The starting design is a 67-residue helical minibinder directed against a GDP-mannose pyrophosphatase from Planctomycetota. All structures and changes in binding described here are computational predictions, not laboratory measurements.

Target sequence: MTEPSTETVYEGRFLRIDRRGAWEYAARTNARGGVAVIALHDDGRIVLVEQHRPPVDAFVVEPPAGLSGDTDDSESLLESARRELEEETGYTARAWQRLETAYASPGMTDEAITFFLARGLTKTGKGGGVDAENITVHEVPLDDLPRWLAARGGPIDMKLYAGLFAASAAIEDESSHEHHHD

Starting binder sequence: RVLTFREIKSLLLYASPEEAREAVKSQSPEEAREFLLRAGFLAALNPEIRERQPEVIEEVRELAKKQ

The binder sits on the target mainly through helix 3. Its Phe41 lies among target Leu40, Leu142, Leu164, Ala167, Ser168 and Ile171, a largely hydrophobic patch formed by a strand and helices. Nearby, binder Leu37 rests on target Leu40, and Phe5 reaches from helix 1 to target Ser168, Ile171 and Glu172.

Charged residues surround this patch. Binder Glu34 forms a salt bridge with target Arg119, and Arg61, on helix 4, forms another with Asp143. Binder Arg38 lies against target Ile171 and hydrogen-bonds to its backbone, while binder Arg33 and Ala43 contact target Asp42 and Asp143, respectively.

## Round 1: I8K/A39R/A44L

The I8K/A39R/A44L variant is predicted to underperform the starting design. Binder Ile8 (helix 1) and Ala39 (helix 3) make no consistent target contact beforehand, and Ala44 only grazes target Leu142 and Pro146. The variant cannot be placed reliably on the target. The new positive charges might disturb the binder's own packing, but no mutation can be singled out, and the set is discarded.

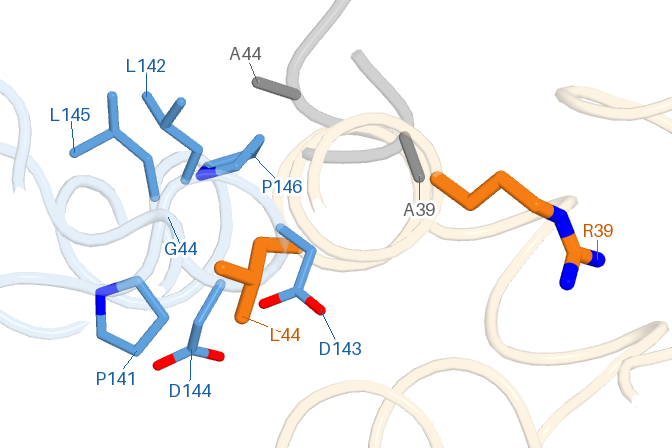
A44L and A39R, laid onto the earlier pose near target Leu142, Leu145 and Pro146, with old side chains gray, new ones orange and target residues blue. Throughout, dashed lines are the polar contacts of just the one model drawn; some don't hold up in repeat predictions, and the text doesn't count them.

## Round 2: L3T/F41L/A43E/L45Y

L3T/F41L/A43E/L45Y is computed to be strongly destabilizing for binding, and no dependable pose emerges. F41L shrinks the side chain at the center of the hydrophobic patch, and A43E puts a carboxylate beside target Asp143. Either could plausibly do harm, although neither is tested alone. Binder Leu45 previously just brushes target Ser168, and Leu3 lies in a loop without steady target contact. The starting design stays.

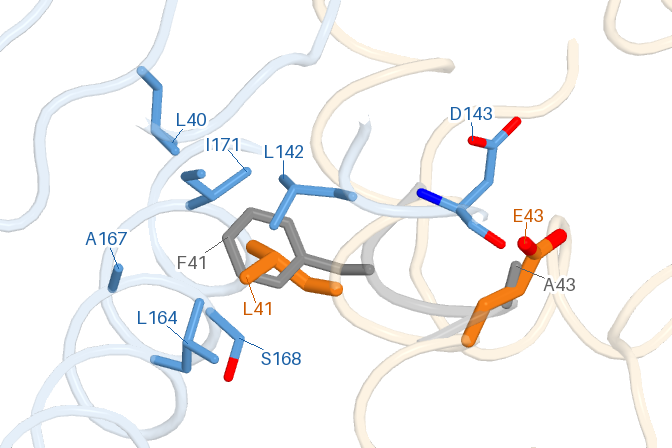
F41L and A43E, with target Leu40, Leu142, Asp143, Leu164 and Ile171.

## Round 3: R38L

The predicted binding call for R38L is a loss. Binder Arg38 both lies along target Ile171 and hydrogen-bonds to its backbone. Leucine could offer nonpolar contact but has no side-chain donor, and the variant's placement becomes uncertain. This suggests that the polar tip of arginine matters here, and Arg38 is retained.

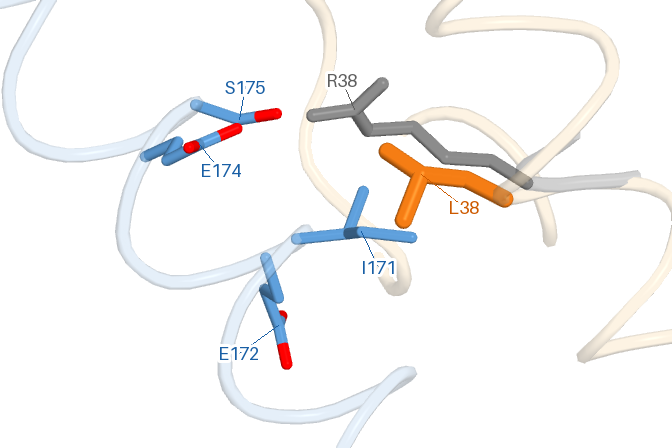
R38L beside target Ile171, Glu172 and Glu174.

## Round 4: L45F

In a word, the prediction for L45F is better. Where binder Leu45 only skims target Ser168, the phenylalanine ring reaches Leu164. The larger side chain probably extends helix 3's cover of the hydrophobic patch, even though binder Phe5 loses its contact with Ser168. This variant becomes the working design.

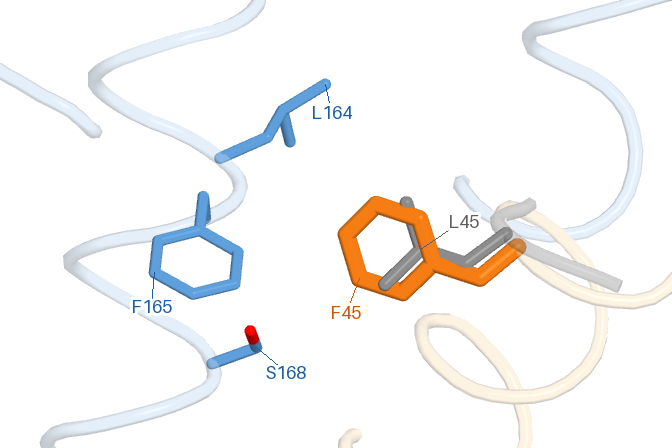
L45F with target Leu164, Phe165 and Ser168.

## Round 5: L37F

The L37F variant's modelled binding falls far below that of the working design. Binder Leu37 fits against target Leu40 and Ile171, whereas the phenylalanine variant finds no reliable pose. Both side chains are hydrophobic, so the likely problem is a rigid ring too bulky for this space. The mutation is dropped.

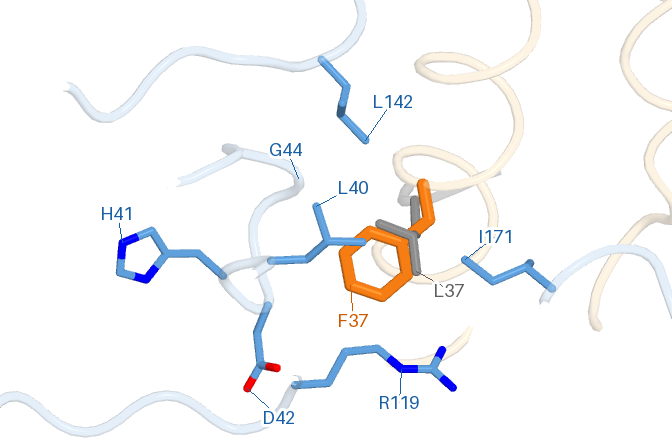
L37F among target Leu40, Arg119, Leu142 and Ile171.

## Round 6: L37I

L37I is predicted to be stabilizing for binding. Isoleucine trades leucine's firmer packing on target Leu40 and Ile171 for light contact with these residues and with His41, Asp42, Gly44, Arg119 and Leu142. The contacts alone do not explain the gain, though a side chain that branches closer to the backbone may let helix 3 settle more comfortably. Ile37 is carried forward.

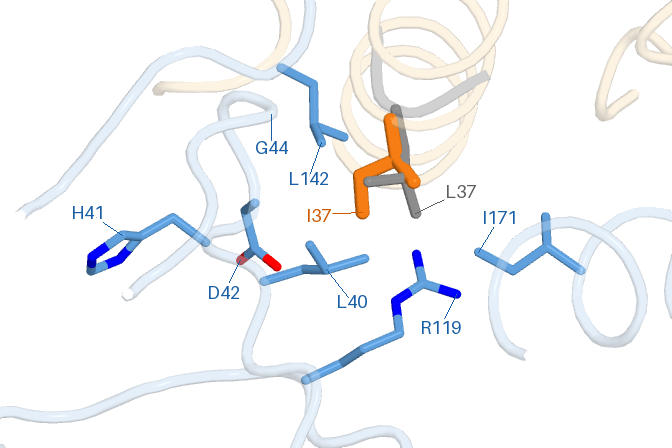
L37I with target Leu40, His41, Asp42, Arg119 and Ile171.

## Round 7: E34Y

For E34Y, the computed binding call is a large loss. Binder Glu34 forms a salt bridge with target Arg119, while also lying near the like-charged Glu174. Tyrosine touches both only faintly. The salt bridge appears to be worth much more than relief from that repulsion, and the working design keeps Glu34.

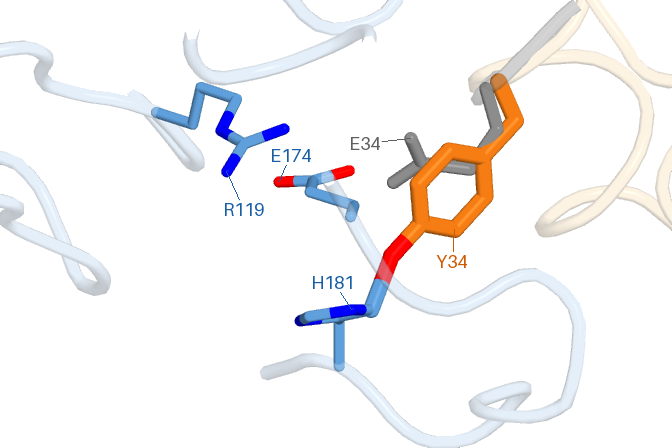
E34Y with target Arg119, Glu174 and His181.

## Round 8: A23V/A39G/A44L

The prediction for A23V/A39G/A44L comes out better than for the working design. Binder Ala44 makes only glancing contact with target Leu142, Asp143 and Pro146, whereas Leu44 packs against Leu145, Pro146 and Leu164. Binder Glu34 also no longer sits close to target Glu174. Positions 23 (helix 2) and 39 have no steady target contact before or after.

Leucine suits its nonpolar surroundings, but this round cannot assign the gain to it. Its presence here does suggest that A44L alone does not account for the loss in round 1. All three mutations are adopted.

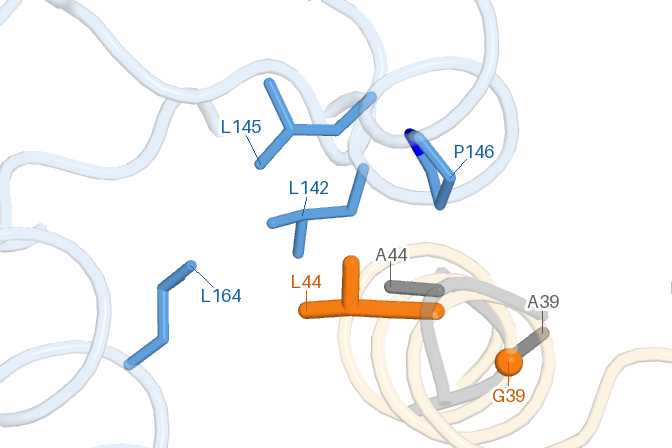
A44L and A39G, with target Leu142, Leu145, Pro146 and Leu164.

## Round 9: I37V

The I37V variant's predicted binding roughly parallels that of the working design. Valine lightly touches the same target residues as isoleucine. Elsewhere, binder Arg33 gains contact with target Asp43, and Arg38 loses its packing on Ile171. Position 37 thus seems to accept either compact, β-branched side chain, and Ile37 remains.

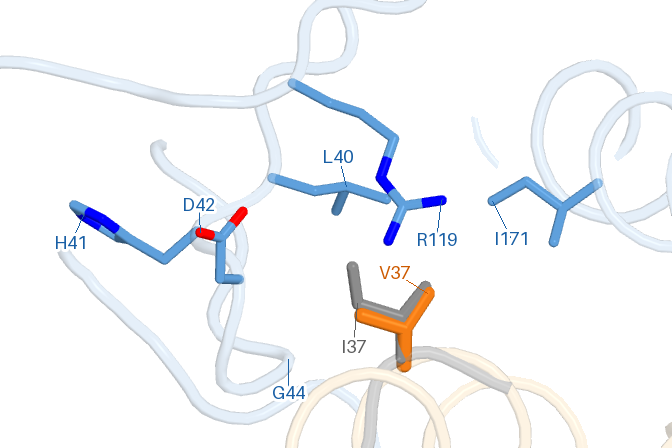
I37V with target Leu40, Asp42, Arg119 and Ile171.

## Round 10: L36F/L44E/R50Q

L36F/L44E/R50Q is modelled as severely destabilizing for binding, leaving no trustworthy pose. In the working design, binder Leu36 contacts target Asp43, Leu44 lies on Leu145, Pro146 and Leu164, and Arg50 (helix 4) rests on Pro146. Burying glutamate against that nonpolar surface is a plausible cause, but the other mutations also alter interface residues and may contribute. None is kept.

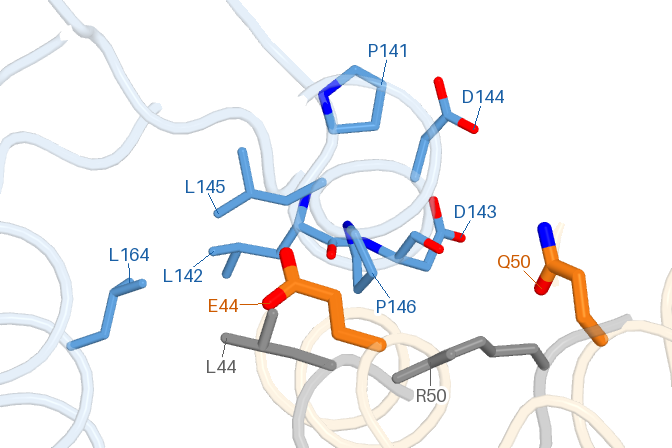
L44E and R50Q, laid onto the earlier pose near target Asp143, Leu145, Pro146 and Leu164.

## Round 11: R33K/L36R/R50E

The expected effect of R33K/L36R/R50E on binding is a loss. Binder Lys33 preserves the contact with target Asp42 but lies near the positive Arg94 and Arg119. Arg36 still touches target Asp43 and adds a hydrogen bond to the Asp42 backbone. Glu50 exchanges packing on target Pro146 for a salt bridge with Arg147.

Elsewhere, binder Ile37 packs on target Leu40, but like charges approach each other: binder Glu34 nears target Glu174, and binder Arg61 nears target Arg147. These repulsions may outweigh the new polar bonds. The working design is unchanged.

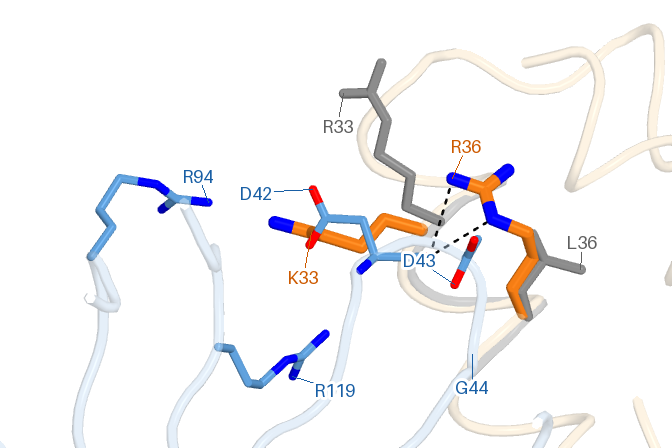
L36R and R33K, with target Asp42, Asp43, Arg94 and Arg119.

## Round 12: E34R/F45L/E51D

In short, E34R/F45L/E51D is predicted to be much worse. Binder Arg34 loses the salt bridge to target Arg119, and Leu45 gives up phenylalanine's packing on Leu164 and Ser168. On helix 4, Asp51 bridges to target Arg147 where Glu51 had no steady contact, but this evidently does not compensate. The lost interactions agree with rounds 4 and 7, although their shares cannot be separated. The set is rejected.

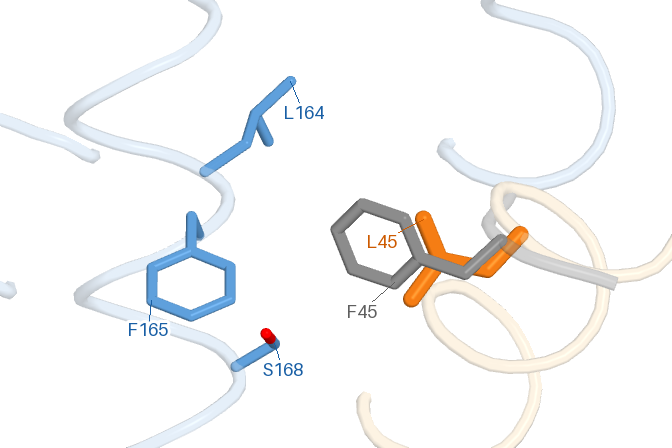
F45L with target Leu164, Phe165 and Ser168.

## Round 13: L44A

The L44A variant is computed to bind about as well as the working design. Alanine surrenders leucine's packing on target Leu145, Pro146 and Leu164, and only grazes Leu142 and Pro146. That packing therefore seems dispensable, and the gain in round 8 may owe more to A23V, A39G or both. Leu44 stays, since the reversion offers no clear advantage.

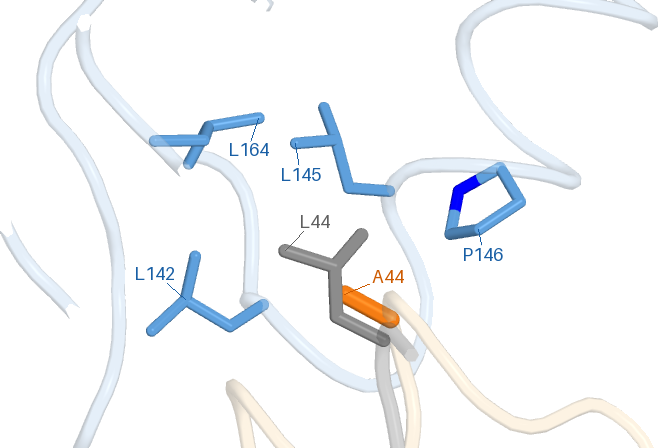
L44A with target Leu142, Leu145, Pro146 and Leu164.

## Round 14: Q27L/L42A/R52K/L63I

Q27L/L42A/R52K/L63I is predicted to stabilize binding. These binder positions lie in a loop (27), helix 3 (42) and helix 4 (52 and 63), and none contacts the target steadily before or after. The interface nevertheless shifts. Binder Ile37 gains packing on target Ile171 and Ile57 on Asp143, while Phe5 loses Ile171, and Phe41 and Phe45 lose Leu164. The effect is presumably indirect, perhaps through the arrangement of the helices, and cannot be traced to one mutation. All four enter the working design.

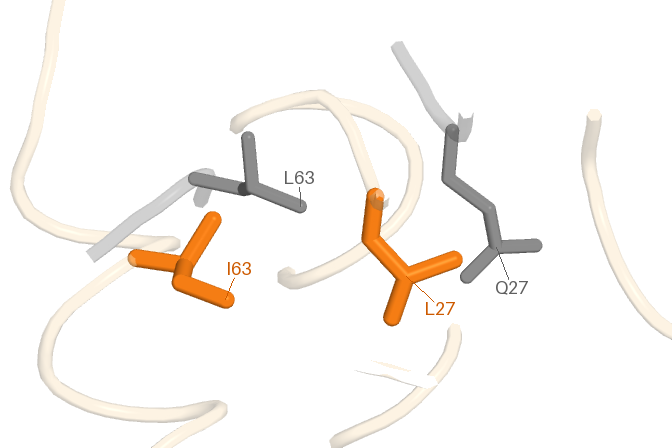
Q27L and L63I, with no target residue close enough to be drawn.

## Round 15: G40S

The modelled binding call for G40S is a large loss. Binder Gly40, on helix 3, lies just in touch with target Leu142 and Asp143, and serine presses directly on Leu142. The helix probably passes so close here that even a small polar side chain crowds the interface. Gly40 is retained.

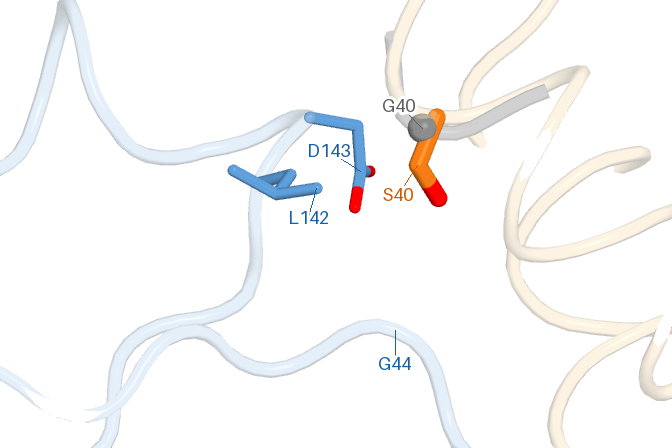
G40S with target Gly44, Leu142 and Asp143.

## The final design

The best design is the one from round 14, carrying A23V/Q27L/L37I/A39G/L42A/A44L/L45F/R52K/L63I. It is predicted to bind far better than the starting design, and its interface is modelled with confidence.

Final binder sequence: RVLTFREIKSLLLYASPEEAREVVKSLSPEEAREFLIRGGFAALFNPEIREKQPEVIEEVREIAKKQ

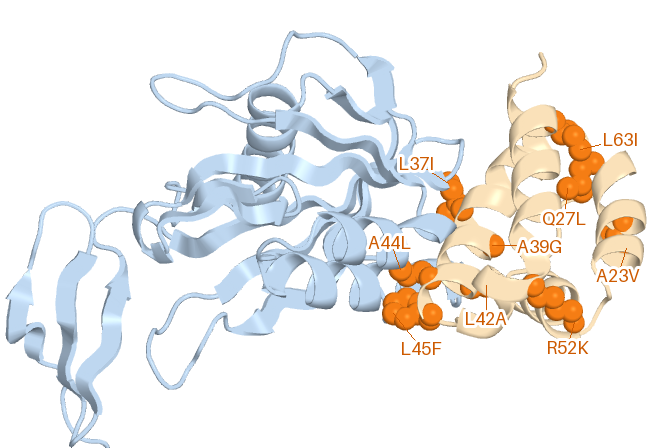
The final complex, with the target pale blue, the binder pale orange and side chains that differ from the start as orange spheres.

The predictions favor a helix that lays closely fitted hydrophobic side chains on the patch around target Leu40, Leu142, Ser168 and Ile171. Binder Phe41 occupies the center, although its role is never tested alone, and phenylalanine is preferred to leucine at position 45. Position 37 favors isoleucine or valine, position 40 favors glycine, and position 44 accepts leucine or alanine.

At the rim, the predictions favor an acidic residue at binder position 34 facing target Arg119. They also favor arginine at 38, which in the final design lies on target Ile171 and pairs with Glu174. The salt bridge from binder Arg61 to target Asp143 persists but is not probed by mutation.

Changes to avoid are a ring at binder position 37, even a small side chain such as serine at 40, and removal of the charged groups at 34 or 38. Acidic residues at 43 or 44 are also suspect, though the evidence comes only from combined mutations. Added contacts do not by themselves improve predicted binding, while mutations away from the interface can.